The target was the phosphopantetheine-binding protein from Cyanophyceae.

Target sequence: MSDTNQAKLFEILATVAETDVGKVSSEIDLTALGLSSIDVTEVMFEIEEEFLVEFPDQEDITKRFDGLKTVNDLLTIVNTLIAEKEGG

Starting nanobody (numbered sequentially along the chain): EVQLVESGGGLVQAGESLRLSCAASGSVSRIKFAGWYRQPPGKQREGVAAILGDGSTYYAESVKGRFAISKANAKNTVYLQMNSLRPEDTAVYYCKVITSGGRYWGQGTQVTVSS

Nothing here was measured: the structures were computed, and every binding outcome was inferred from them.

The first variant, Y59V/K96R/R103Y, was predicted to be severely damaging. In the starting nanobody, CDR3 residues Lys96 and Arg103 formed salt bridges with the target's Glu42 and Glu46, while Tyr59 in CDR2 only grazed the target. The variant could not be placed reliably. Tyrosine cannot form a salt bridge, a plausible cost, but the three mutations were not separated.

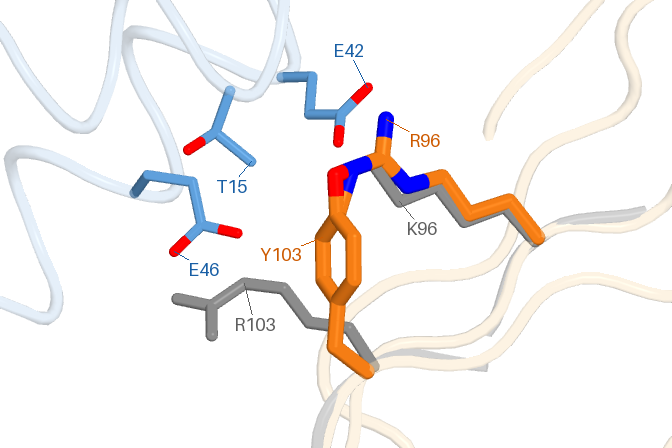
K96R and R103Y overlaid on the earlier pose near Glu42 and Glu46, with old side chains gray, new ones orange and target residues blue. In every panel, a dashed line is a polar contact in that particular model; the text follows the consensus of the predictions, so the two can differ.

With L52Y/Y58N/I98M, predicted affinity fell sharply. Tyr58 in CDR2 had rested on the target's Thr41, and Ile98 in CDR3 on its Phe45, which Leu52 also brushed. No dependable pose remained to show which change mattered.

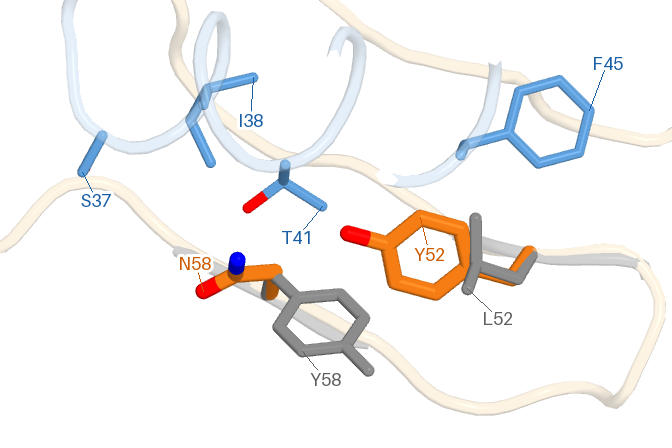
Y58N and L52Y overlaid on the earlier pose, near target Thr41 and Phe45.

K32N/F33I/R103F was also predicted to be very damaging. In CDR1, Lys32 had lain against the target's Phe45 and paired with its Glu49, while Phe33 covered its Glu42 and Phe45. The model became uncertain, perhaps because that ring and two positive charges facing an acidic helix went at once.

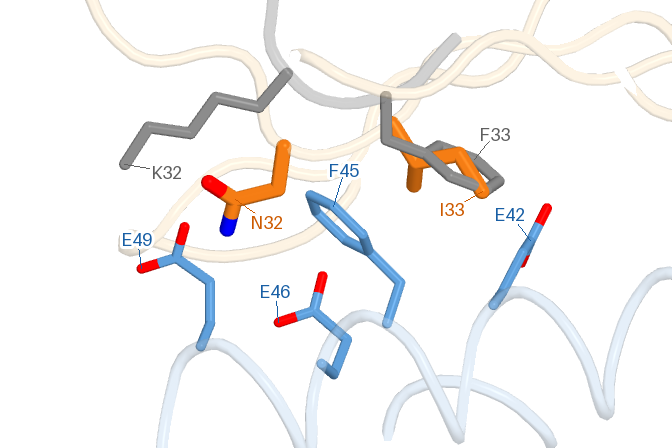
F33I and K32N beside target Glu42, Phe45 and Glu49.

Y58F alone was predicted to be tolerated, with no real change. Phenylalanine sat against the target's Thr41 as tyrosine had, suggesting that the hydroxyl added little. The starting nanobody remained the working design.

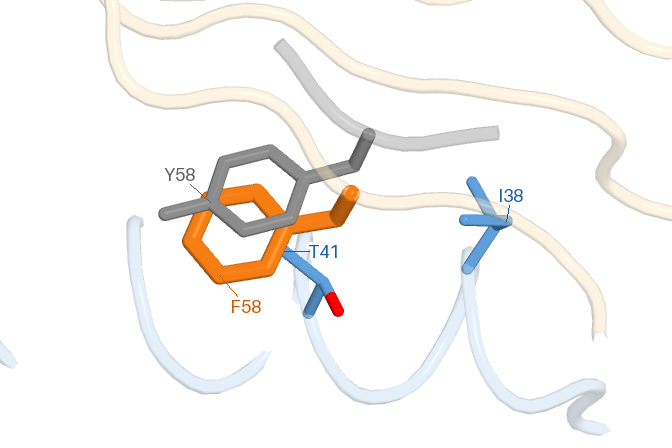
Y58F beside target Ile38 and Thr41.

For F33L, predicted affinity dropped steeply. Phe33 had spanned the target's Glu42 and Phe45, and with leucine no convincing complex emerged. In this version of the interface, the broad ring apparently supplied packing that a smaller side chain could not.

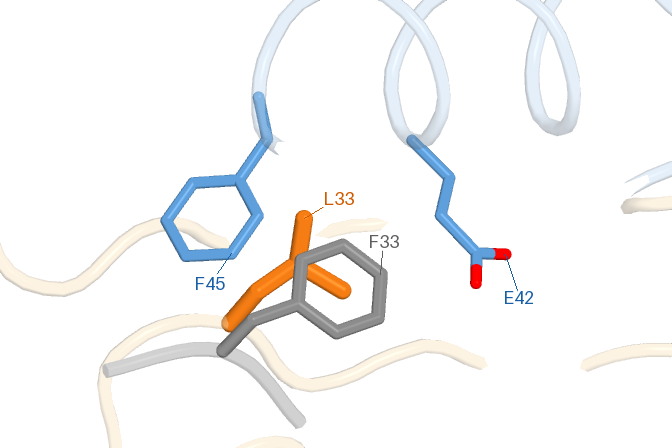
F33L beside target Glu42 and Phe45.

F33V/L52D/Y58A was predicted to do heavy damage and left the pose unresolved. It shrank the side chains that had met the target's Phe45 and Thr41, and added a negative charge near an acidic surface. Any of these could have contributed.

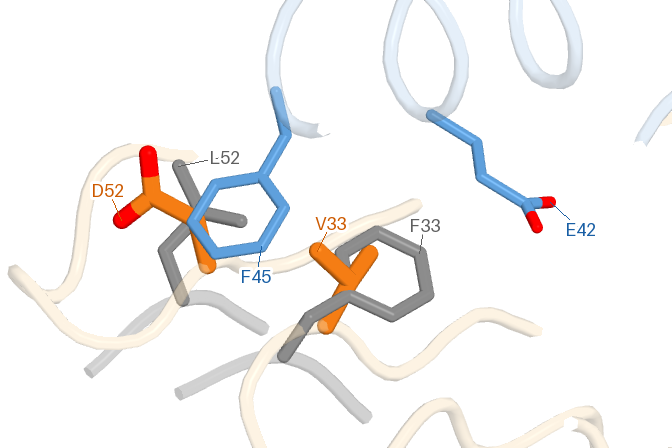
F33V and L52D near target Glu42 and Phe45.

Y59W/I98R/R103Y brought a large fall in predicted affinity. It replaced Ile98, a hydrophobic partner of the target's Phe45, and removed the charge that paired with its Glu46. Without a trustworthy structure, the new side chains could not be assessed.

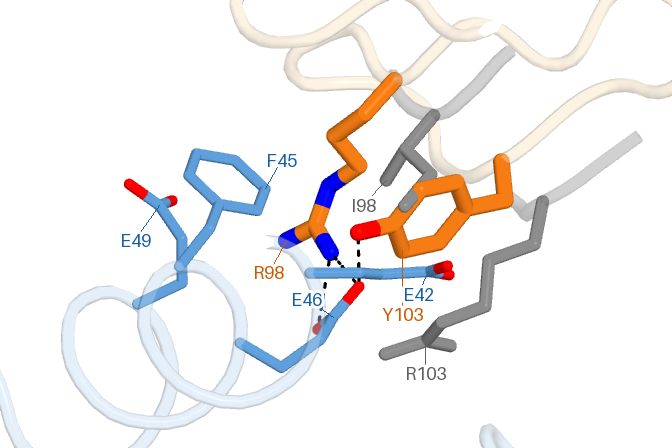
I98R and R103Y near target Phe45 and Glu46.

I98N by itself was predicted to be strongly damaging, and no well-defined pose survived. Asparagine is similar in size to isoleucine but polar, so the target's Phe45 probably favored a nonpolar neighbor here.

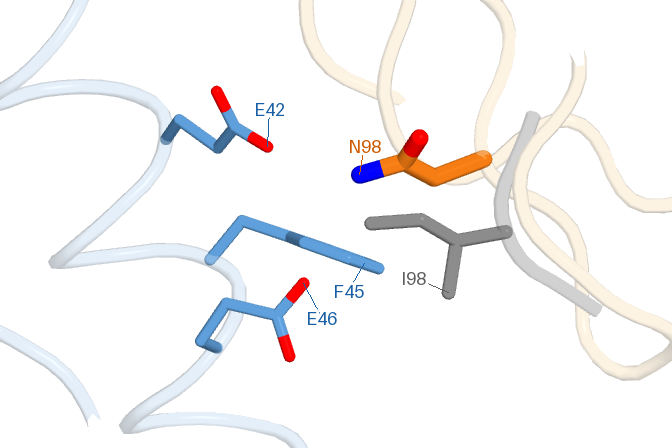
I98N near target Glu42, Phe45 and Glu46.

Predicted affinity fell a long way with F33H/Y58L/R103Y. The mutations altered the nanobody's contacts with the target's Phe45, Thr41 and Glu46, and the complex could not be modelled with certainty. Every variant lacking Arg103 had fared badly, though always with other mutations present.

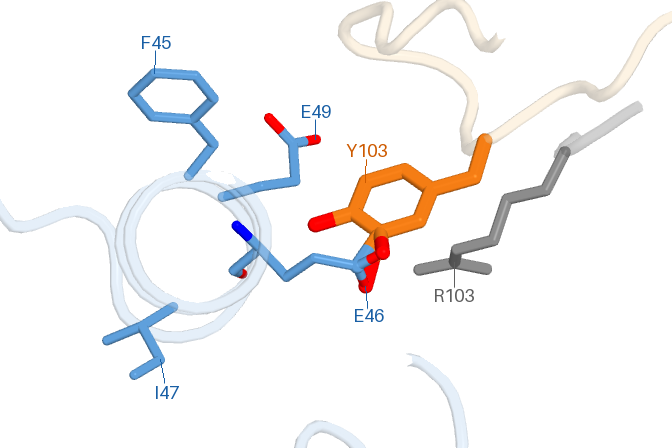
R103Y near target Phe45, Glu46 and Glu49.

F33Y/L52G/I98R was predicted to be damaging. Tyr33 preserved the packing on the target's Glu42 and Phe45, and Gly52, like leucine, hardly reached Phe45. Arg98 gained a salt bridge with the target's Glu46 but gave up Phe45, as did the nanobody's Lys32. The new ion pair seemingly did not repay the lost packing.

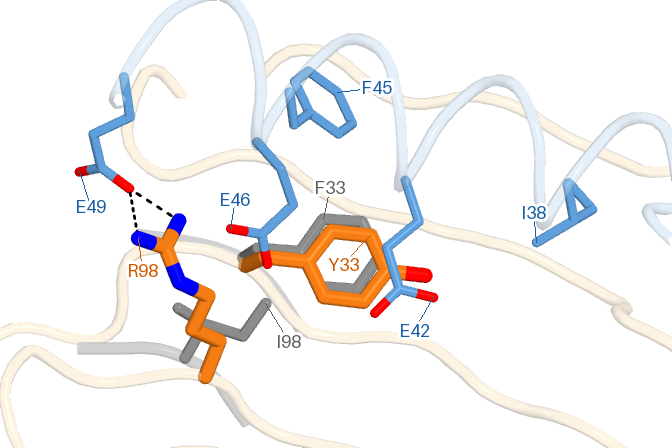
F33Y and I98R beside target Glu42, Phe45 and Glu46.

K32S lowered predicted affinity. Serine still touched the target's Phe45 but could not replace lysine's salt bridge with Glu49. The likely cost was losing that pairing with nothing gained in return.

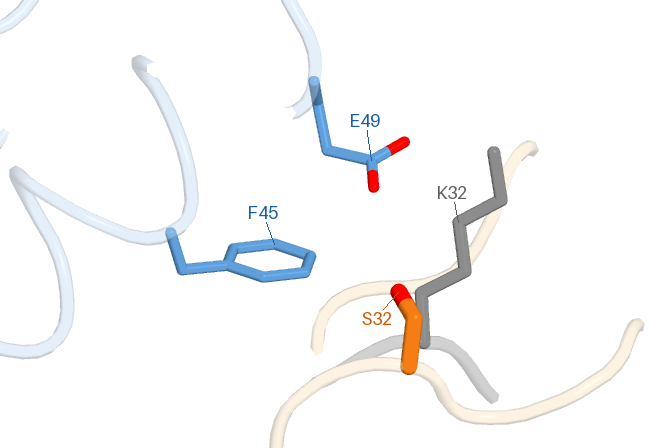
K32S beside target Phe45 and Glu49.

K32R/F33R/I98S was predicted to be highly damaging and yielded no credible pose. All three original residues had leaned on the target's Phe45. Arginines might seem suited to an acidic target, but this combination probably left that ring too little hydrophobic cover.

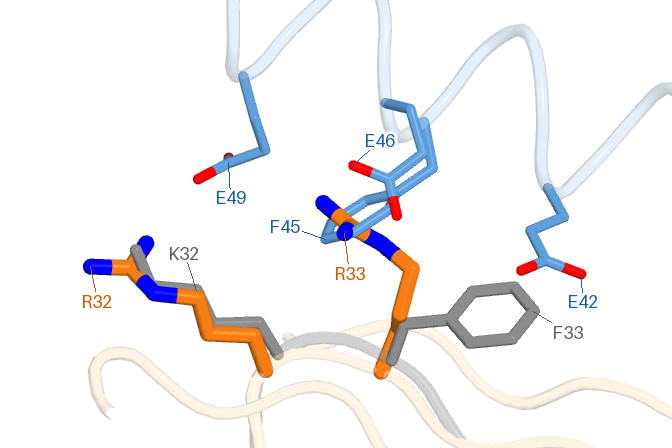
F33R and K32R overlaid on the earlier pose, near target Glu42, Phe45 and Glu49.

K32L/D54H/Y58F was predicted to be advantageous and became the working design. The pose shifted. Leu32 stayed on the target's Phe45 without the Glu49 salt bridge. In CDR2, where Asp54 had made no stable contact, His54 hydrogen-bonded to the target's Glu48 and lay against its Glu54. Phe58 now reached the target's Met44, Asp57, Gln58 and Ile61 as well as Thr41.

Elsewhere, the nanobody's Phe33 and Ala50 picked up the target's Thr41, and Ser56 bonded to the backbone of its Phe55, while framework Arg45 lost a salt bridge with its Glu18. Removing an aspartate may have let CDR2 approach the acidic loop, but no mutation could be credited individually, and Y58F alone had been neutral.

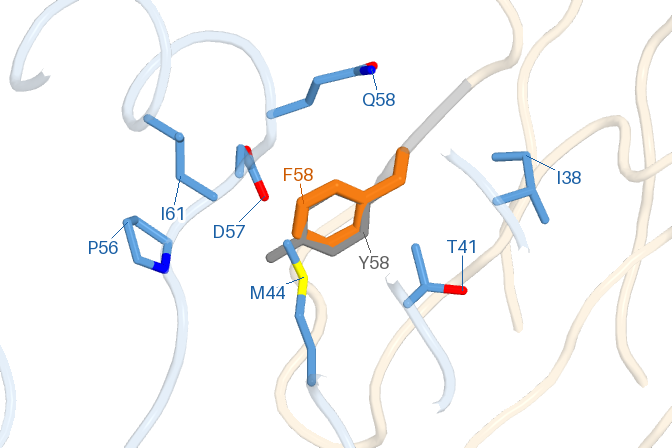
Y58F with the old nanobody overlaid on the new pose, among target Thr41, Met44, Asp57, Gln58 and Ile61.

Adding G53R raised predicted affinity, and it was carried forward. Gly53 in CDR2 had no lasting contact, whereas arginine formed a salt bridge with the target's Glu49, which had lost its lysine partner. Leu52 also settled against the target's Met44, and His54 switched its hydrogen bond from Glu48 to Glu54. The gain probably came from adding a complementary charge without sacrificing packing.

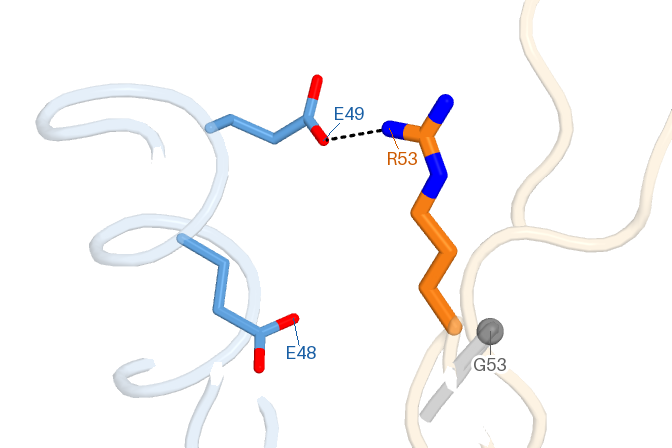
G53R beside target Glu48 and Glu49.

S56V was predicted to be severely damaging and was not kept. Ser56 in CDR2 had hydrogen-bonded to the backbone of the target's Phe55 and Asp57 and nestled against Pro56 and Asp57. Valine, branched and lacking a hydroxyl, only skimmed the target's Gln58. Also lost were Leu52's contact with Met44, His54's bond to Glu54, and a backbone-to-backbone bond from the nanobody's Thr57 to Gln58. Serine appeared to hold CDR2 against the target's loop.

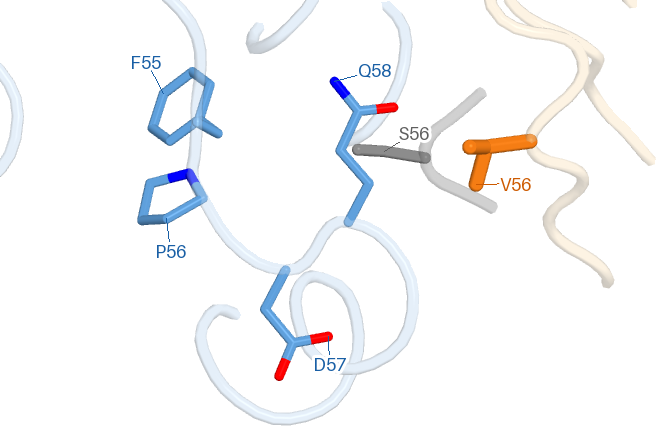
S56V beside target Phe55, Pro56, Asp57 and Gln58.

With R30D/F33L/G101S, predicted affinity rose, making this the working design. Neither position 30 in CDR1 nor 101 in CDR3 contacted the target consistently, before or after. Leu33 retained phenylalanine's contacts with the target's Thr41, Glu42 and Phe45. Arg103 gained a salt bridge with the target's Glu42, while His54 lost its hydrogen bond to Glu54. These contacts did not clearly explain the gain. F33L had been very damaging in the starting nanobody, so the enlarged CDR2 interface or the accompanying mutations may have made leucine acceptable.

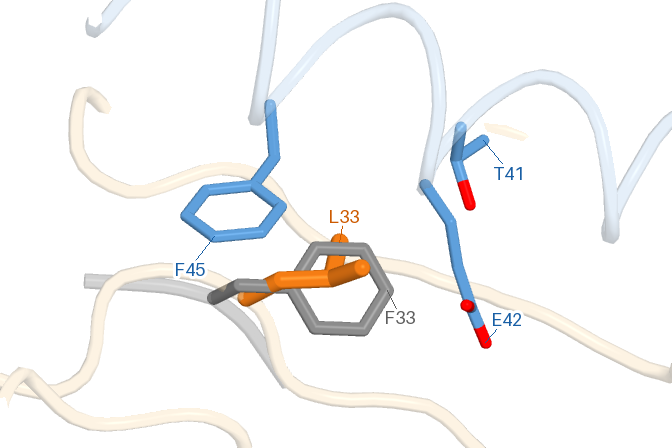
F33L beside target Thr41, Glu42 and Phe45.

That variant was the best overall, with a confidently modelled interface and predicted binding far stronger than at the start. It carried R30D/K32L/F33L/G53R/D54H/Y58F/G101S.

Final sequence: EVQLVESGGGLVQAGESLRLSCAASGSVSDILLAGWYRQPPGKQREGVAAILRHGSTFYAESVKGRFAISKANAKNTVYLQMNSLRPEDTAVYYCKVITSSGRYWGQGTQVTVSS

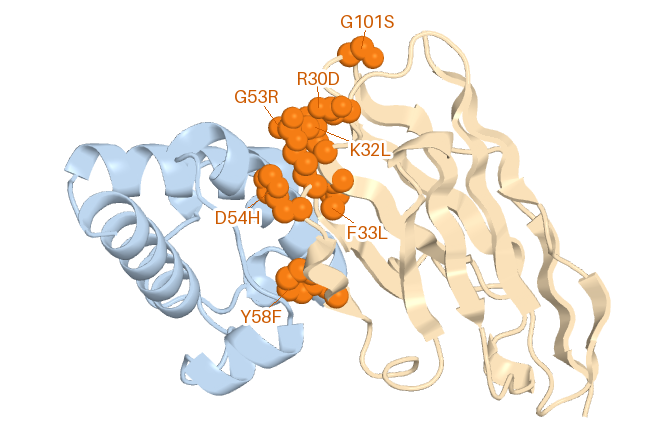
The final complex, with the target pale blue, the nanobody pale orange and side chains that differ from the start as orange spheres.

For this target, the predictions favored hydrophobic cover over Phe45, supplied by the nanobody's Leu32, Leu33, Leu52 and Ile98, and an aromatic ring at nanobody position 58 against the target's Thr41, Met44 and Ile61. Around that core they favored positive charges, with Arg53 meeting the target's Glu49, Lys96 its Glu42, and Arg103 both Glu42 and Glu46. Framework Tyr37, never varied, lay against the target's Ile38 and hydrogen-bonded to Glu42. The target's loop suited a small hydrogen-bonding residue at nanobody position 56, supported by backbone bonds from Thr57 and Tyr59.

The predictions argued against a polar residue at nanobody position 98, valine at 56, and giving up a salt bridge without compensation. Shrinking position 33 worked only in a design that already had a broader CDR2 interface, so a mutation's predicted effect should be rechecked whenever the pose shifts.